The target was Coenzyme PQQ synthesis protein D from Intestinibacter bartlettii.

Target sequence: MWFNVIMKIKSGYIFRNIADQPMVIPVSDRIADFNGIISLNEAGAFLWRLLEPGAERDELISALLGEYDLSRTDAEKDVDDFIKILSERNVLENQ

Starting nanobody, numbered sequentially rather than by an antibody scheme: QVQLVESGGGLVQPGGSLRLSCAASGSTSGRNIRGWYRQAPGKQRELVAHINSGGSTDYADSVKGRFTISRDNAKNTVYLQMNSLKPEDTAVYYCNELRFTSPYGGTGIYDVTVSWGQGTQVTVSS

This is the structural model for those sequences.
């Protein structure tokens, strides 16, 4: 049985639509941290929701291809760029 | 940097009304969300209302139907009309602004910067 690396959003983030804008808000001990808020477009929100329970790279790519009209090359780039930014922001579990 | 100044707080009887104002200076054009939060003594700061640049709004359940947020973009000012006030509405009211920046160009991921006002006291008491 072969597994790719599963990427998962760390605990301590909540997803909310605020005035029709998707937002990810850090929360510690039920207190929101307004200094770490990230806003996402529709495709970013789609990927974020897939990463919340955990997902592999190929799962994210396949989900984008099924939801949007784009090439596999573009989907791969979009997923890789998205993951790179999330990794830089330290919002992904490492394992 | 954006500076936010609240006004319009005061003492009012239950069932009364107040209108809060939040004037912004130093702000630039662009997408933003303006809002009102409140904090009673010993409690966490909680959402009251938000309004985006296009006029879409959100309200906390506890104030729906009684409070109305609005904005005047020409004056860089947001308002909170508070009607049917209850003692439970007693708090310091803070306005804020959420401003979006994209250091990642075109990716649809934005950092959000939050600015807060200094607060204005609203007291609802017999």
């Amino acid at each position: 049985m072969w597994f790719n690396v599963i990427m998962k959003i760390k605990s301590g983030y909540i997803f909310r639509n605020i005035a029709d804008q998707p937002m990810v808000i850090p929360v510690s001990d039920r207190i929101a941290d307004f200094n770490g808020i990230i806003s996402l477009n529709e495709a970013g929100a789609f990927l974020w929701r897939l990463l919340e329970p955990g997902a592999e790279r190929d799962e994210l790519i396949s989900a984008l291809l099924g939801e949007y009209d784009l090439s596999r090359t573009d989907a791969e780039k979009d997923v890789d760029d998205f993951i790179k930014i999330l990794s830089e922001r330290n919002v992904l579990e490492n394992q | 940097q954006v500076q936010l100044v609240e006004s319009g707080g005061g003492l009012v009887q239950p069932g009364g009304s107040l209108r809060l104002s939040c004037a912004a200076s130093g702000s630039t054009s662009g997408r933003n969300i303006r809002g009102w939060y409140r904090q009673a003594p010993g409690k966490q700061r909680e959402l009251v209302a938000h309004i985006n640049s296009g006029g879409s709004t959100d309200y906390a359940d506890s104030v729906k139907g009684r409070f109305t947020i609005s904005r005047d973009n020409a004056k860089n000012t947001v308002y909170l009309q508070m009607n049917s006030l209850k003692p439970e509405d007693t708090a310091v009211y803070y306005c804020n602004e959420l401003r979006f920046t994209s250091p990642y160009g075109g990716t649809g991921i934005y950092d959000v910067t939050v600015s807060w006002g200094q607060g204005t006291q609203v007291t609802v008491s017999s």

All structures and outcomes here were computed, not measured, with each effect inferred by comparing predicted interfaces.

The first step combined S56E in CDR2 with G108R in CDR3, and it underperformed the starting design in silico by a wide margin. Binder S56 had hydrogen-bonded to target D20, and G108 had formed a backbone hydrogen bond with target N41. The variant could not be placed on the target with confidence. Glutamate may have been repelled by D20, or arginine may have crowded a close backbone approach. The starting design remained the incumbent.

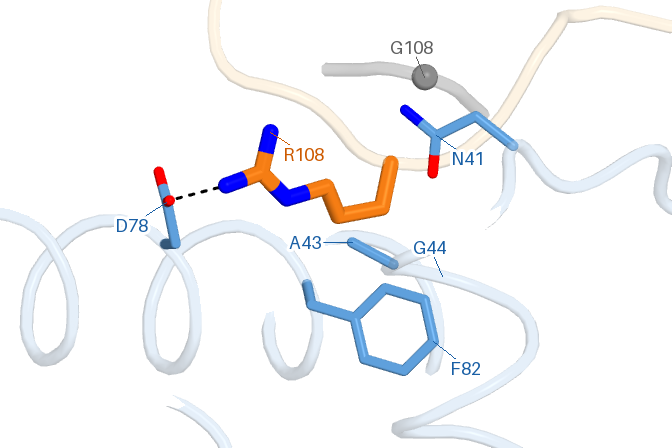
G108R near target N41, A43, G44, D78 and F82, with the old side chain in gray, the new one in orange and target residues in blue. In every panel, a dashed line is a polar contact in that particular model; the text goes by what most predictions agree on, which may be fewer bonds.

F100L and G106R, both in CDR3, together far outperformed the incumbent in silico. Leucine kept the phenylalanine's packing on target Q21 and S39 but gave up M23. Where glycine had made no lasting contact, arginine formed salt bridges with target D74 and D78, and binder Y110 gained packing on target L40 and N41. Pairing a long cation with this acidic patch was a plausible source of the gain, although the edits were not separated. Both were carried forward.

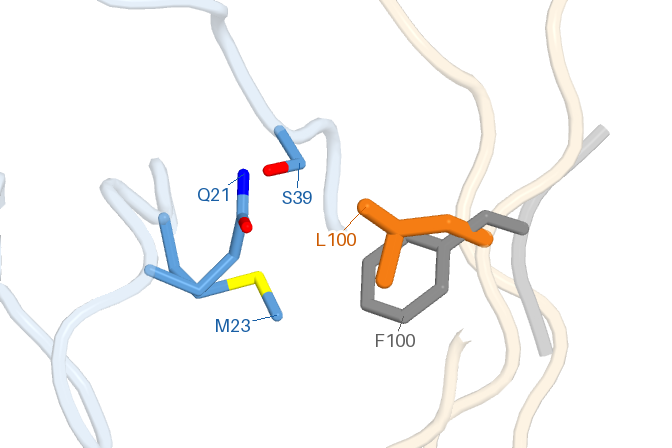
F100L beside target Q21, M23 and S39.

The next step, R106K with I109G in CDR3, underperformed heavily in silico. Lysine kept the positive charge but not the salt bridges, making only a backbone hydrogen bond to target N41. Binder I109 had lain against a hydrophobic patch of target I38, L40, F82, I85 and L86, whereas glycine merely grazed the target, and neighboring Y110 lost its packing too. Leaving that patch uncovered probably contributed to the loss.

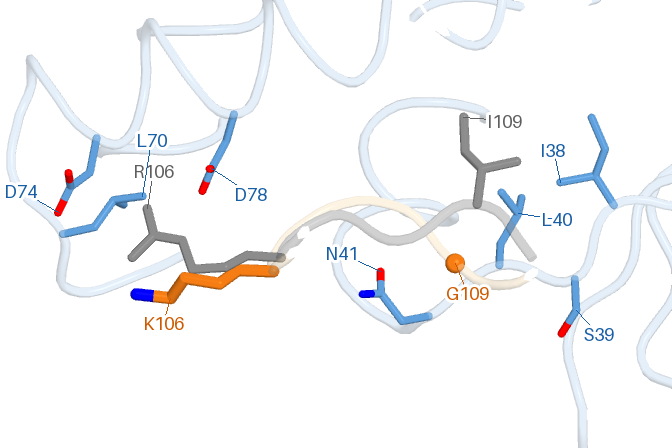
I109G and R106K, with target I38, L40, N41, D74 and D78 among the residues shown.

With R106F and I109P, the design underperformed the incumbent in silico. Phenylalanine traded the salt bridges for packing on target A43, Y68, L70 and D78. Proline still reached target L40, F82 and I85, but not I38 or L86, and the backbone bond from binder G108 to target N41 disappeared. The new nonpolar contacts apparently did not repay the lost charge pairing and the smaller footprint at 109.

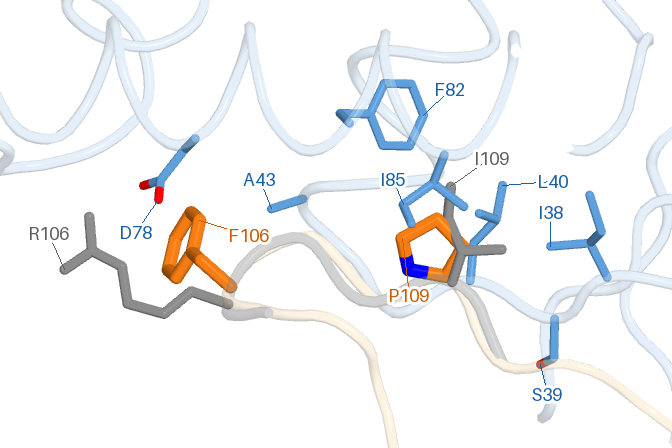
I109P and R106F amid target L40, A43, D78, F82 and I85.

Pairing L98D with Y110G in CDR3 gave a variant that underperformed severely in silico. Binder L98 had only brushed target M23, F34 and I37, while Y110 had made a backbone hydrogen bond with target S39 and packed along S39, L40 and N41. No reliable pose emerged. A carboxylate would be ill suited to those nonpolar neighbors, and glycine could have loosened the segment paired with the target's strand.

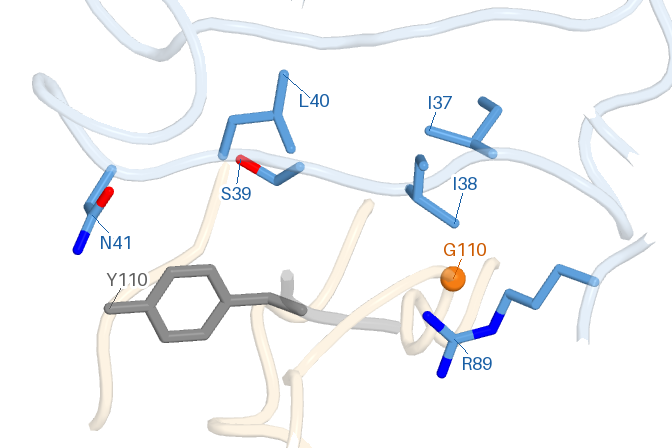
Y110G near target S39, L40 and N41, with the variant laid onto the earlier design's pose.

L98P alone also underperformed by a large margin in silico, again without a trustworthy pose. The leucine's faint contacts with target M23, F34 and I37 hardly explained so large an effect. Proline lacks an amide hydrogen and restricts the backbone, so it may have distorted the base of CDR3.

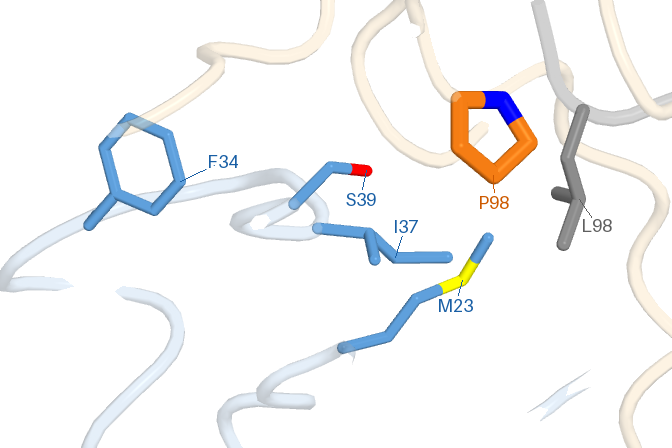
L98P beside target M23, F34, I37 and S39.

A step combining L100Q and I109T strongly underperformed in silico. Binder L100 had rested on target Q21 and S39, and I109 on the hydrophobic patch around target L40 and F82. The model gave no dependable arrangement for the variant. Both edits put polar groups where hydrocarbon had packed, which may have made these surfaces costlier to bury.

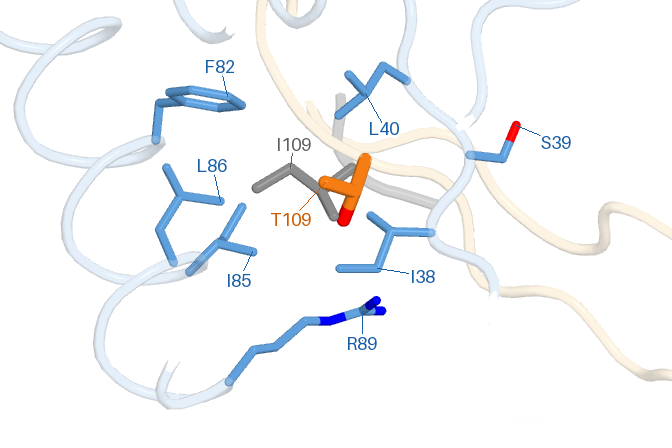
I109T facing target I38, L40, F82, I85 and L86.

The single edit R106I underperformed the incumbent in silico. Isoleucine found no steady partner in place of the salt bridges to target D74 and D78, and binder Y110 lost its packing on target N41. This step isolated position 106 and supported the view that arginine was useful there, most likely through its reach and charge.

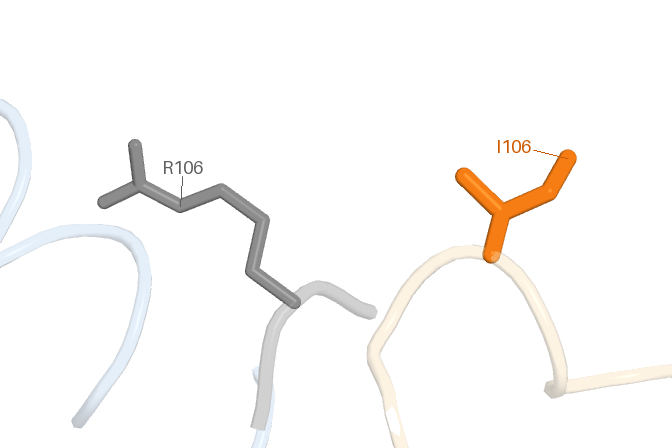
R106I, with the old binder laid onto the new pose and no target residue close enough to be drawn.

I33V in CDR1 and T101S in CDR3 jointly outperformed the incumbent in silico. Valine kept the isoleucine's contact with target Q21 but no longer reached I18, and neither residue at 101 touched the target consistently. Elsewhere, binder T107 gained a backbone hydrogen bond with target G44. Contacts at the edited sites did not explain the gain, though smaller side chains may have let the loops settle differently. This variant became the incumbent.

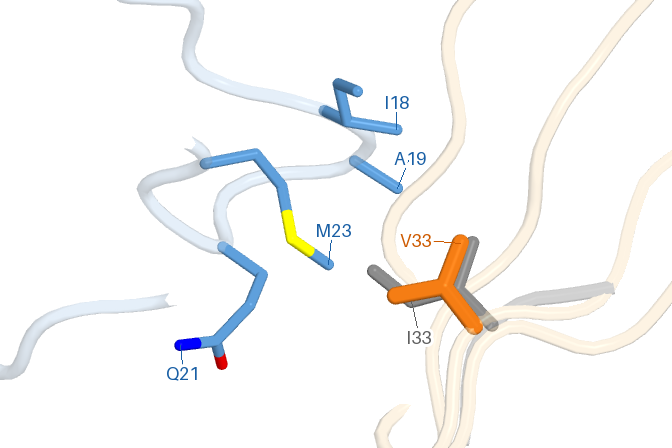
I33V beside target I18, A19, Q21 and M23.

Restoring the original residues through L100F and R106G underperformed in silico. Phenylalanine regained target M23, and binder Y104 gained a hydrogen bond to target R89. Glycine, however, gave up the arginine's salt bridges to target D74 and D78 and its backbone bond to N41, while binder T107 lost its hold on target G44 and L47. The result fitted the earlier evidence for arginine but left the separate effect of position 100 unresolved.

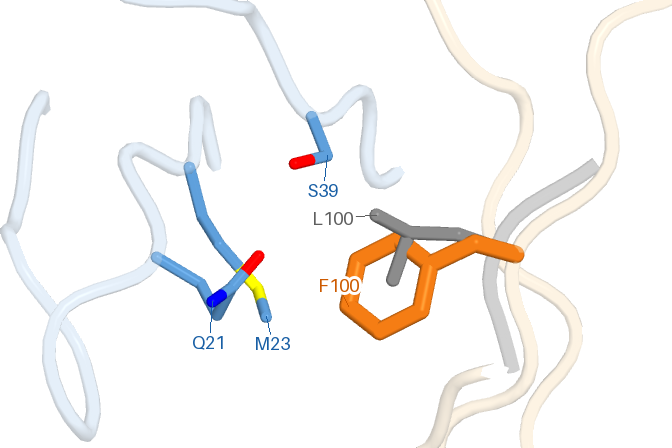
L100F against target Q21, M23 and S39.

When I51F in CDR2 was combined with I109T, the design underperformed badly in silico. Threonine kept target L40 and I85 but lost F82 and L86. Position 51 scarcely met target A19 with either side chain, yet the nearby hydrogen bonds from binder N52 to target A19 and from binder S56 to target D20 vanished. The bulky ring may have shifted CDR2 while threonine left the hydrophobic patch partly bare.

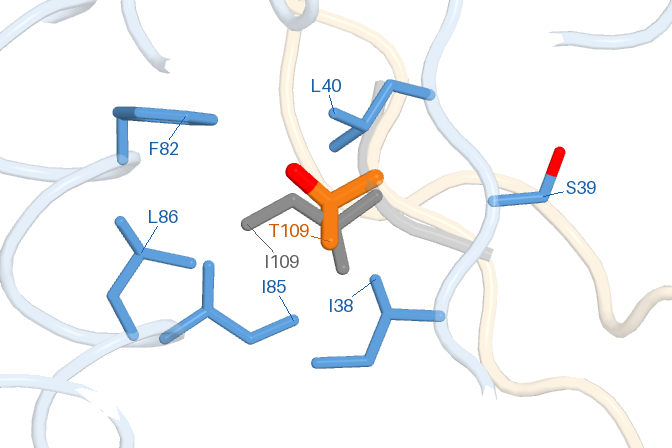
I109T near target L40, F82, I85 and L86.

On its own, T107P in CDR3 outperformed the incumbent in silico. Threonine had formed a backbone bond with target G44 and packed on target L47 and D78. Proline gave up that bond but lay against target A43, L47, L64, D78 and F82. Binder L47, L98 and L100 picked up target F34, I37 and M23, respectively, although other contacts were lost, including those of binder R106 with target D74 and binder I109 with target F82. The ring probably suited this largely nonpolar site among the helices and may also have stiffened the loop. The edit was kept.

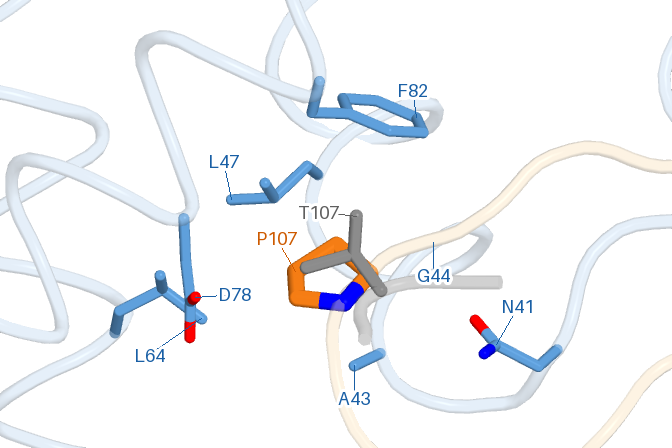
T107P among target A43, G44, L47, L64, D78 and F82.

S56D in CDR2 with Y104F in CDR3 underperformed in silico. Aspartate replaced the serine's hydrogen bond to target D20 with a close approach of like charges. Position 104 stayed marginal, skimming target N41 as tyrosine and I85 and R89 as phenylalanine. Repulsion was the more evident explanation and agreed with the earlier S56E variant, though neither acidic edit was tested alone.

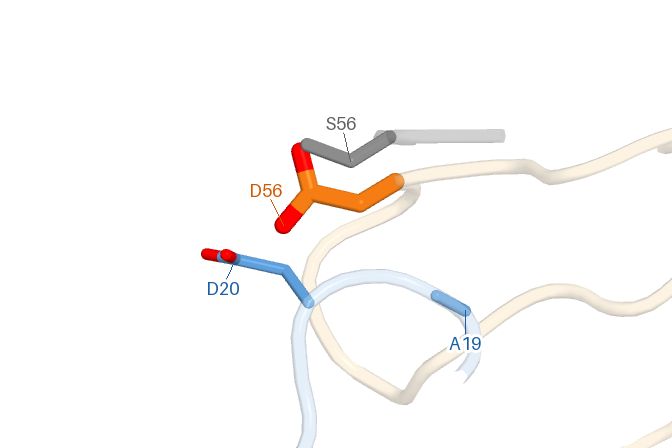
S56D next to target A19 and D20.

In silico, D58R in CDR2 with Y110F underperformed the incumbent by a long way. Binder D58 had packed on target I18 and hydrogen-bonded to the backbone of A19, whereas arginine held no stable contact. Phenylalanine preserved the backbone bond to target S39 and packed along the strand, but lost the tyrosine's hydrogen bond to N41. Binder framework contacts with target I31 and F34 also went. The loss of well-placed polar groups at separate sites may have shifted the whole interface.

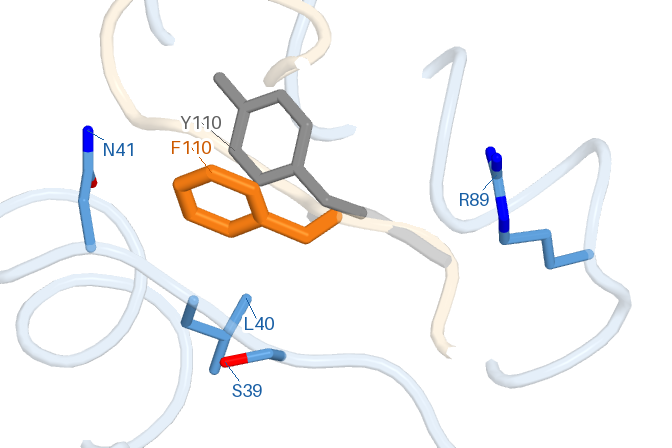
Y110F alongside target S39, L40, N41 and R89.

The step introducing H50W in CDR2 and V112F in CDR3 greatly underperformed in silico. Binder H50 had packed on target I18, and V112 on target I37, I38 and S39. The predicted pose became too uncertain for new contacts to be read. Both edits enlarged side chains that already touched the target, so crowding was a reasonable inference.

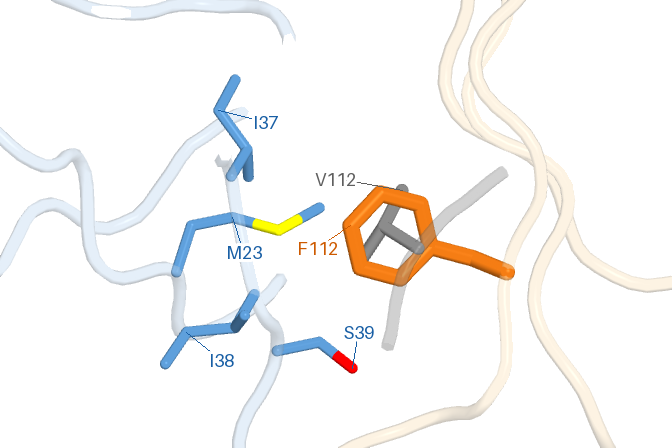
V112F near target M23, I37, I38 and S39, with the variant laid onto the earlier design's pose.

I109W together with V112S produced a design that underperformed sharply in silico. Tryptophan retained the isoleucine's contacts with target I38, L40, W48, I85, L86 and R89 and added V91. Serine exchanged the valine's packing for a hydrogen bond to the backbone of target I37. The indole may have fitted poorly despite its wider reach, or the nonpolar contact at 112 may have mattered more than the new bond.

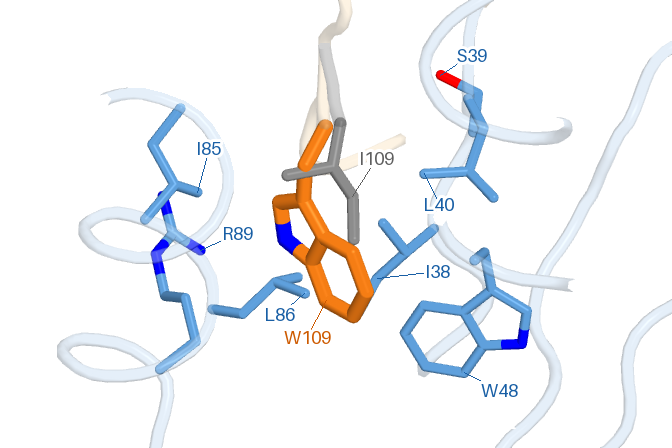
I109W among target I38, L40, W48, I85, L86 and R89.

S102L and R106Y, both in CDR3, underperformed in silico. Leucine lost the serine's hydrogen bond to target S39 and its packing on N41. Tyrosine only packed on target D78, where arginine had formed salt bridges with D78 and D81 despite the nearby positive charge of target K77. Both edits removed polar pairings, which probably accounted for the decline, and neither was kept.

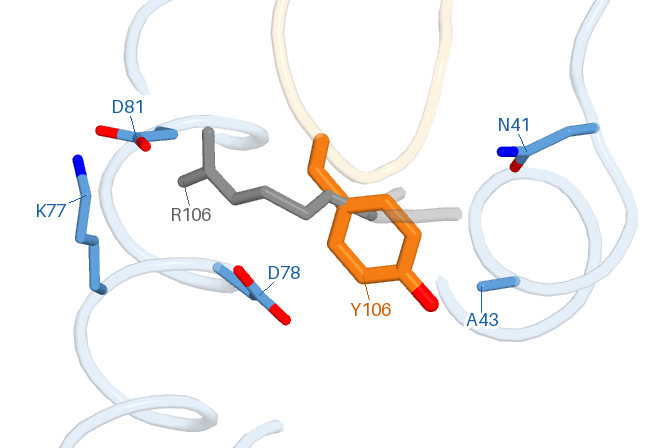
R106Y near target N41, K77, D78 and D81.

The best design overall was therefore the incumbent established by T107P, which also carried I33V, F100L, T101S and G106R. It far outperformed the starting nanobody in silico, and its interface was predicted with confidence.

Final sequence: QVQLVESGGGLVQPGGSLRLSCAASGSTSGRNVRGWYRQAPGKQRELVAHINSGGSTDYADSVKGRFTISRDNAKNTVYLQMNSLKPEDTAVYYCNELRLSSPYGRPGIYDVTVSWGQGTQVTVSS

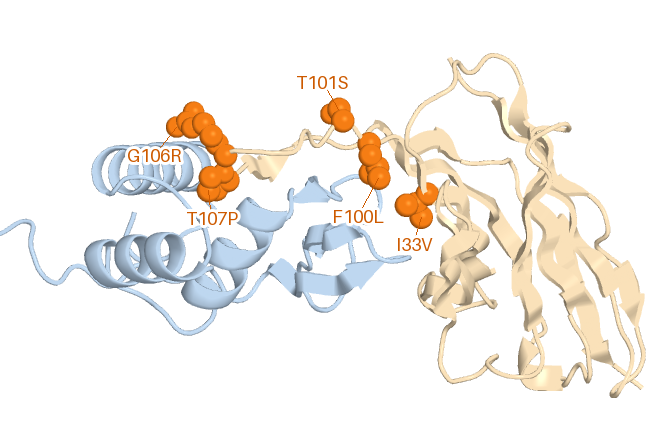
The final complex, with the target in pale blue, the binder in pale orange and side chains that differ from the start as orange spheres.

The predictions favored a CDR3 that paired its backbone with target S39 and N41, through binder Y110 and G108, and placed fitted nonpolar side chains nearby. These were proline at 107 against target A43, L47, L64 and F82, isoleucine at 109 against target L40, I85 and L86, valine at 112 against target I37 and I38, and leucines at 98 and 100 near target M23. Charges were matched at the edges, with binder R106 facing the acidic patch around target D78 and binder D111 facing target R89. Binder N52, S56 and D58 supplied small hydrogen-bonding groups to target A19 and D20, S102 did the same for target S39, and the framework covered target F34.

The clearest changes to avoid, each tested alone, were proline at binder position 98 and isoleucine in place of R106. Paired edits also argued, less directly, against other replacements of R106, an acid at 56, arginine at 58 or 108, bulky aromatics at 50, 51 or 112, serine at 112, loss of the tyrosine at 110, and smaller, polar or much larger side chains at 109.